# Reading a minibinder interface on a replication factor A domain

The target is a replication factor A C-terminal domain-containing protein from Peronosporaceae, and the sequence used here may be just one domain of it.

Target sequence: MTEFVPSGVIEKAFLNDMIYVACPRCFTSVNGQLACNAGTDLRVQCASCQTFMTPKQVLYKYRLKLQLLYESTVADAMLFDEVAEALLGVSAMTMKNDLLLKYPDLHLVLKELLVGLHVSFSFQRPLPKRNSKHAHLTRDLKITKIEPLVPQLLPEPAATLAIKLLRQQQEGKHLFLTHDRIC

The starting design is a helical minibinder of 91 residues: MDMKEAIEELDEIFEYLGREELVVYKSIKQYYRALEQYKLTKEQEKELIKHEKPLIREFLELLKDVFKKYGKNFKVSYKEIEEAFNEVINE

Backbone model:
């Protein structure tokens, strides 16, 4: 069941761990297997479906966690794949293998653009587990759609805008923190 | 003082703002940036201010505690900040 929230605020964005590497067949994370083979061209095996893959065959996928403030509560929320890509404006592969390497301050600018952003969003609650063994664990809301309350609050996808701001900073025009806060 | 000047003064006391104040403050700064840099329709302005007014009121209430604790260290008064935002919330 999809629920809609007409007005909320992004309270926190977890940008340091927003990308994972996935099996091309079953989409399960293979981060652990790749870490064991770092810097080599050796194949890794998906623990879920047993498929073998090279490092060139893996998928990069988003798992962007936010904390959303709405109706006087704070909820943990997760954006996957196309939902996160729409908010950021770039694929997970481009973000990881190009932009984060090229712009080391990109995560700081993204945080400044997203934290405090007034949004509307839709979400699905995770299904309850049959066994209550782990019932005390908080589970993230799955965001199905998220957008600024009005377009002018974020007139371009967040990574697109962040790169423009970083390029302006490199040209010596304005300090990012001061300019973004004031203007 | 106007809202631009108030934001400049608030940026100078940034480190005294806790998590709740900072989130609401960043939302207010994005609101101000949108108004300054872009043309909004009357309906977009109306929708935006409808949701920002409660946040501005909440921010001012949280800011009272900050000024009560640390206001002797600041060159701006709470009253000056409050007046800058009252024009926006009182229309």
């Amino acid at each position: 069941m999809t629920e809609f929230v007409p007005s909320g605020v992004i309270e926190k964005a977890f940008l340091n761990d927003m990308i994972y590497v996935a099996c091309p067949r079953c989409f399960t994370s293979v981060n652990g297997q790749l870490a064991c083979n770092a810097g080599t061209d050796l194949r890794v095996q998906c623990a879920s479906c047993q498929t073998f893959m090279t490092p060139k065959q893996v998928l990069y996928k988003y798992r962007l966690k936010l904390q959303l403030l709405y109706e006087s509560t704070v909820a943990d929320a997760m954006l996957f794949d196309e939902v996160a890509e729409a908010l950021l404006g770039v694929s997970a592969m481009t973000m990881k293998n190009d932009l984060l390497l090229k712009y080391p301050d990109l995560h700081l600018v993204l945080k400044e653009l997203l934290v405090g952003l007034h949004v509307s969003f839709s979400f699905q609650r995770p299904l309850p587990k049959r066994n209550s063994k782990h019932a005390h664990l908080t589970r993230d809301l799955k965001i199905t759609k998220i957008e600024p309350l009005v377009p002018q609050l974020l007139p371009e996808p967040a990574a697109t805008l962040a790169i423009k701001l970083l390029r302006q900073q490199q040209e010596g025009k304005h300090l990012f923190l001061t300019h973004d806060r004031i203007c | 003082m106007d809202m631009k000047e108030a934001i400049e003064e608030l940026d100078e006391i940034f480190e005294y703002l806790g998590r709740e104040e900072l989130v609401v403050y960043k939302s207010i700064k994005q609101y101000y940036r949108a108004l300054e840099q872009y043309k909004l329709t009357k309906e977009q302005e109306k929708e935006l201010i409808k949701h920002e007014k409660p946040l501005i009121r909440e921010f001012l209430e949280l800011l009272k505690d900050v000024f009560k604790k640390y206001g002797k260290n600041f060159k701006v008064s709470y009253k000056e900040i409050e007046e800058a935002f009252n024009e926006v919330i009182n229309e």

The site spans the target's strand around Glu11, a stretch from Glu112 to His118, and a patch from Leu149 to Pro155. The binder meets it mainly through helices 2 and 3 and the loop between them.

Every structure and outcome here is a prediction, with no laboratory measurement of affinity behind it. Each step mutates the running best and is compared with it.

## 1. F14Y/K39I

Problem: What happens when binder Phe14 in helix 1 gains a hydroxyl and loop residue Lys39 becomes isoleucine?

Solution: The design ranks far lower. Phe14 has no lasting contact with the target, while Lys39 makes a backbone hydrogen bond to target Gln152. The variant cannot be placed reliably. A branched isoleucine might distort the loop, but either mutation could be responsible.

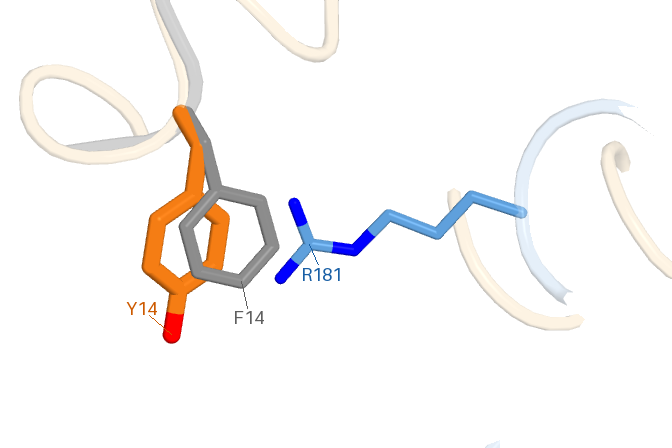
F14Y is shown near target Arg181 on the earlier pose, with the old side chain gray, the new one orange and the target blue. In every panel, a dashed line is a polar contact in that particular model; the discussion ignores those that don't recur across predictions.

## 2. R33W

Problem: Binder Arg33 sits in helix 2. How does tryptophan fare there?

Solution: R33W ranks lower. Arginine only grazes target Leu113, and with tryptophan the binding mode becomes uncertain. A rigid double ring may fit less easily than a flexible, charged chain.

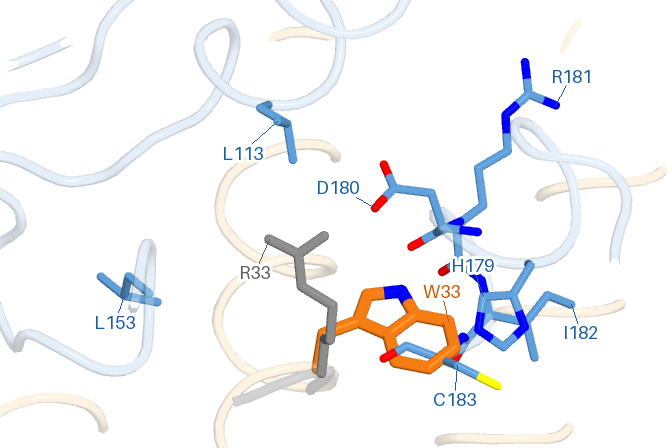
R33W is laid onto the earlier pose near target Leu113, Leu153 and His179 through Cys183.

## 3. V23H

Problem: What does histidine do in place of binder Val23 in helix 2?

Solution: It ranks far lower. Valine rests against target Glu11, whereas the histidine variant finds no dependable placement. The spot probably suits a compact, nonpolar group better than a larger polar ring.

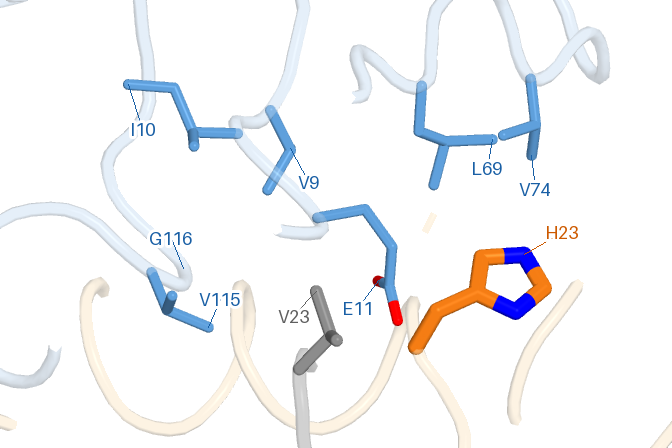
V23H is shown with target Val9, Ile10, Glu11, Val115 and Gly116.

## 4. D11N

Problem: Does it matter if binder Asp11 in helix 1 trades its charge for an amide?

Solution: D11N ranks higher and becomes the running best. Neither side chain holds a consistent target contact, but the pose shifts. Binder Ile7, Val23 and Gln30 gain contacts with target Phe176, Val9 and Leu113, respectively. Binder Arg19 and Lys26 lose their salt bridges to target Glu11 and Glu112, and binder Ser27 stops leaning on target Gly116. Removing a negative charge may ease the approach to an acidic surface, though no direct contact shows this.

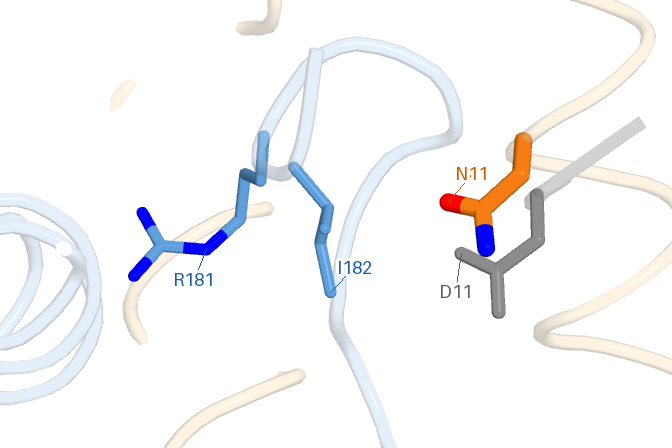
D11N is shown near target Arg181 and Ile182.

## 5. L40I

Problem: Can isoleucine stand in for its isomer at binder Leu40, in the loop?

Solution: The swap ranks lower. Both residues lie against target Gln152. Elsewhere, binder Ser27, Gln30 and Gln44 gain interactions with target Gly116, Leu117 and Gln152, respectively. However, the new contacts with target Val9 and Leu113 disappear, as does a salt bridge from binder Arg33 to target Glu112. Branching nearer the backbone may change how the loop seats the helices.

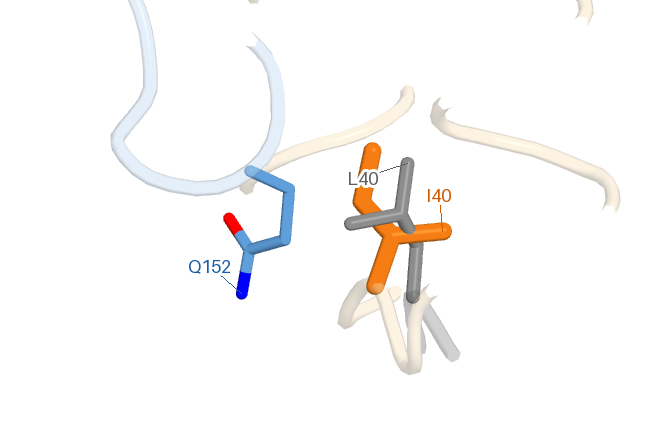
L40I is shown beside target Gln152, with the old binder laid onto the new pose.

## 6. E15D/F85M

Problem: What follows from shortening binder Glu15 in helix 1 and replacing Phe85 in helix 4 with methionine?

Solution: Together they rank lower. Glu15 touches target His179, a contact the shorter aspartate does not keep. Position 85 stays out of the interface with either residue. Binder Lys29 gains a salt bridge to target Asp180, while binder Ser27 and Gln44 lose hydrogen bonds to target Gly116 and Gln152. Lost reach or an altered binder core could each contribute.

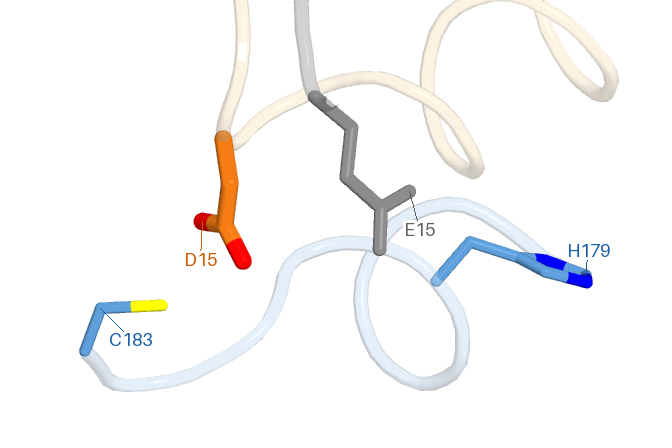
E15D is shown with target His179 and Cys183.

## 7. Q37E/L48F

Problem: How does the binder respond to an acid at Gln37 in helix 2 and an aromatic ring at Leu48 in helix 3?

Solution: This pair ranks far lower. Gln37 brushes target Leu165 and Leu175, and Leu48 nestles against target Gln152 and Leu153. Afterward, no trustworthy pose emerges. A charge beside leucines and crowding by the ring are both plausible causes, and this step cannot separate them.

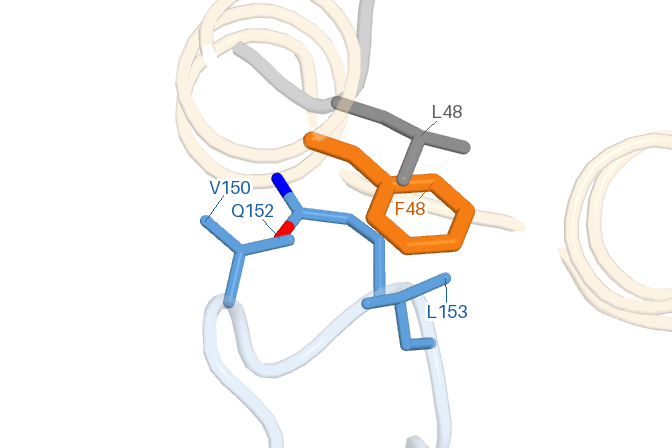
L48F is laid onto the earlier pose beside target Val150, Gln152 and Leu153.

## 8. A34K/Y38K

Problem: What if lysines replace binder Ala34 in helix 2 and Tyr38 in the loop?

Solution: The result ranks far lower. Ala34 lightly meets target Gln152, and Tyr38 covers target Pro155 and Leu161. The variant's position on the target is unresolved. Two long, charged chains probably suit this largely nonpolar patch poorly, although neither is tested alone.

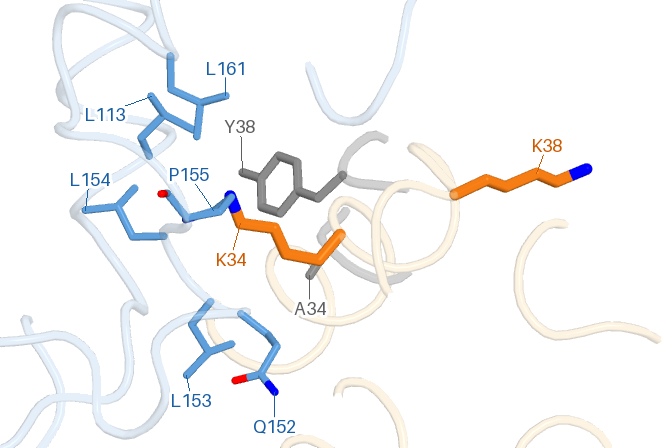
A34K/Y38K is laid onto the earlier pose near target Leu113, Gln152 through Pro155, and Leu161.

## 9. Q30N

Problem: Binder Gln30 lies in helix 2. What changes if its amide sits one carbon closer to the backbone?

Solution: Q30N ranks far lower. Glutamine hydrogen-bonds to the backbone of target Glu112, Leu113 and Val115, and fits against Leu113 and Gly116. Asparagine yields no reliable complex. Since the chemical group is the same, reach is the likely difference: backbone partners have little freedom to move toward a shorter chain.

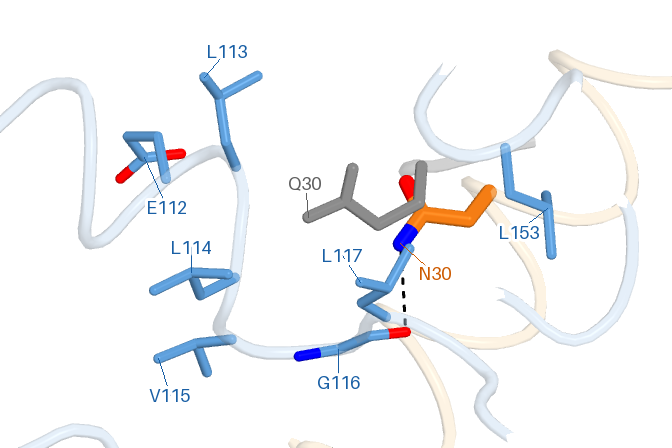
Q30N is shown with target Glu112 through Leu117, and Leu153.

## 10. F14V/L48I

Problem: How do valine at binder Phe14 in helix 1 and isoleucine at Leu48 in helix 3 fare together?

Solution: They rank far higher, and both enter the running best. Position 14 still has no persistent target contact, and Ile48 meets target Gln152 and Leu153 just as leucine does. Binder Arg19 now lies against target Glu11 and Val74 and regains its salt bridge to that glutamate. Binder Gln30 loses its packing with target Leu113, and binder Leu40 and Gln44 each lose an interaction with target Gln152. These exchanges do not readily explain so large a gain, and neither mutation can take the credit alone.

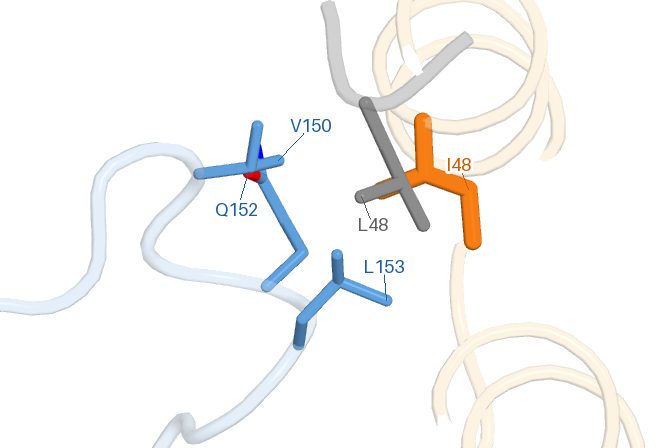
L48I is shown with target Val150, Gln152 and Leu153.

## 11. K26F

Problem: What comes of exchanging binder Lys26 in helix 2 for phenylalanine?

Solution: K26F ranks higher and is carried forward. Lysine rests on target Val115, while the ring covers both Val115 and Glu112. The pose shifts, bringing binder Val23 against target Val115 too. Binder Lys29 gains a salt bridge to target Glu112 and a hydrogen bond to the backbone of target Phe176, while binder Arg19 gives up target Glu11 and Val74. A broad nonpolar face seems to suit the valine and the carbon stem of the neighboring glutamate.

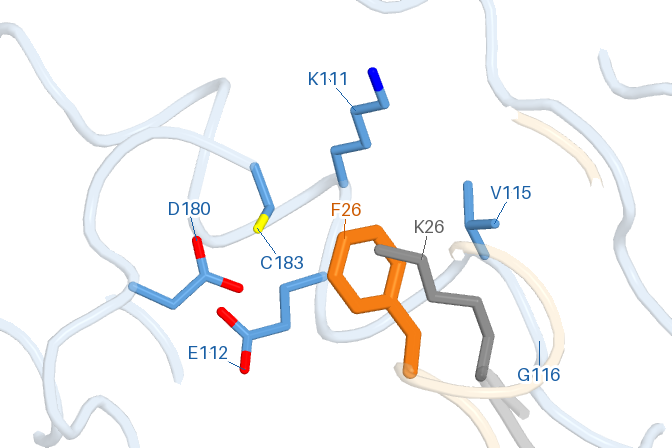
K26F is shown with target Lys111, Glu112, Val115 and Gly116.

## 12. L40N

Problem: How does a polar asparagine do at binder Leu40 in the loop?

Solution: The variant ranks far lower. Leucine sits against target Gln152, and with asparagine the model cannot settle on a pose. Given the isoleucine result, this position appears to depend on both leucine's shape and its nonpolar character.

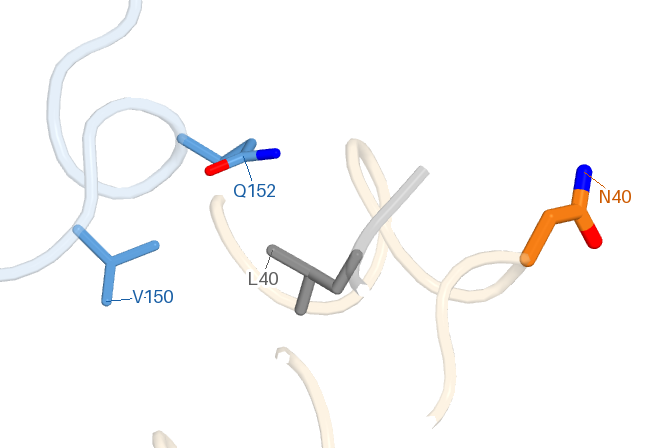
L40N is laid onto the earlier pose near target Val150 and Gln152.

## 13. V14I

Problem: What does one extra carbon do at binder Val14 in helix 1?

Solution: The ranking is essentially unchanged, so the running best keeps valine. Isoleucine reaches target Thr178 and Ile182, where valine has no regular contact. An added contact need not improve a design.

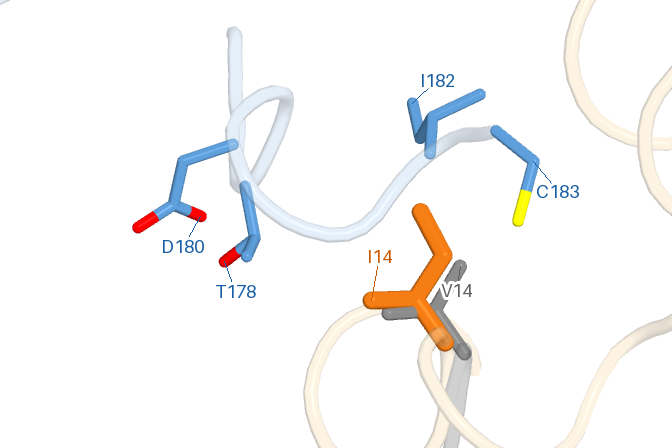
V14I is shown with target Thr178, Asp180, Ile182 and Cys183.

## 14. Y31R

Problem: What happens when arginine replaces binder Tyr31 in helix 2?

Solution: Y31R ranks far lower. Tyrosine only skims target Leu153, yet the arginine variant has no well-defined placement. That slight contact hardly explains the drop. The ring may support the binder's own fold, or a charge may be unwelcome near the leucine.

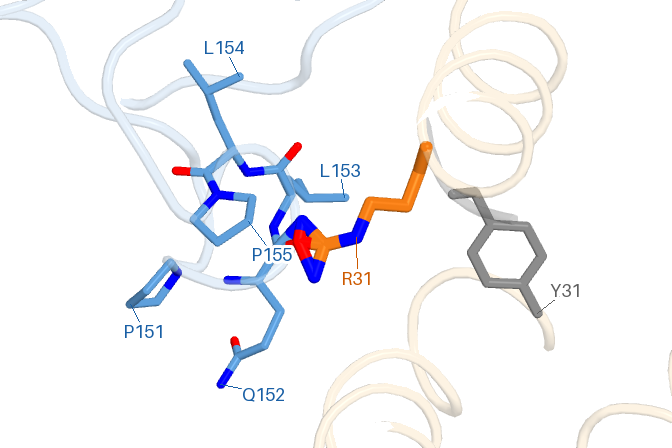
Y31R is shown with target Pro151 through Pro155.

## 15. F26H

Problem: Can histidine do the job of binder Phe26 in helix 2?

Solution: Histidine ranks lower. It keeps the contact with target Val115 but loses the one with Glu112. Binder Val23 moves from target Val115 to Val9, and binder Ser27 and Lys29 lose hydrogen bonds to target His118 and Phe176. Binder Arg19 and Arg33 gain salt bridges to target Glu11 and Glu112, evidently without compensating. Like lysine, the smaller polar ring probably covers this spot less well than phenylalanine.

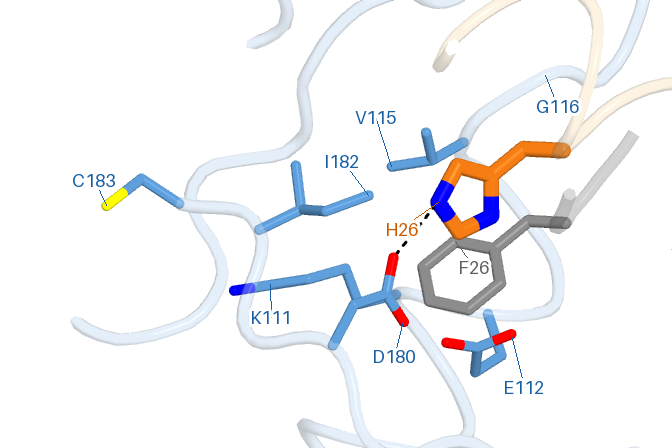
F26H is shown with target Lys111, Glu112, Val115 and Gly116.

## What this target wants

The overall best is the design from step 11, carrying D11N/F14V/K26F/L48I. It ranks far higher than the start, and its interface is predicted with confidence.

Final sequence: MDMKEAIEELNEIVEYLGREELVVYFSIKQYYRALEQYKLTKEQEKEIIKHEKPLIREFLELLKDVFKKYGKNFKVSYKEIEEAFNEVINE

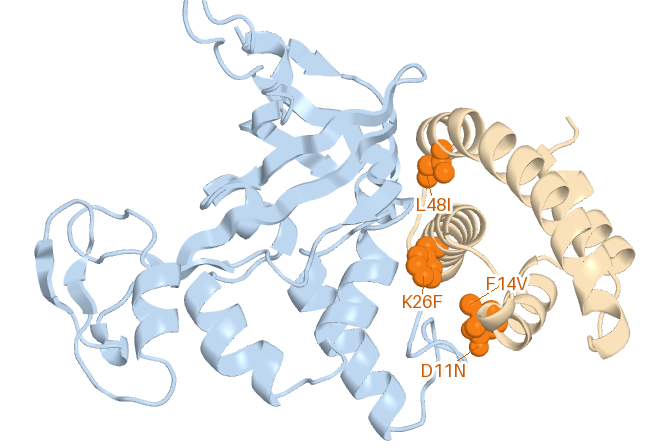
The final complex shows the target in pale blue, the binder in pale orange, and side chains that differ from the start as orange spheres.

In binder helix 2, the predictions favor a glutamine at position 30, long enough to hydrogen-bond to the backbone of target Glu112, Leu113, Val115 and Leu117. They also favor a compact valine at 23 and a phenylalanine at 26, both against target Val115. Binder Ser27 and Lys29 add polar links to target Gly116, His118, Glu112 and Phe176.

Around target Val150 to Pro155, the favored binder surface is mostly nonpolar, with Ala34, Tyr38, Leu40 and Ile48, although only position 40 is tested alone. Binder Lys39 and Gln44 hydrogen-bond to target Gln152, while binder His51 and Glu52 do so to target Ser7 and His118. In helix 1, the models prefer neutral asparagine to aspartate at 11, where it ends up against target Thr178, and accept either valine or isoleucine at 14.

The predictions argue against shortening binder Gln30, placing histidine at 23 or 26, replacing Leu40 with isoleucine or asparagine, and introducing arginine at 31 or tryptophan at 33. Added charges around positions 34 to 38 and a ring at 48 are also suspect, though that evidence comes only from paired mutations.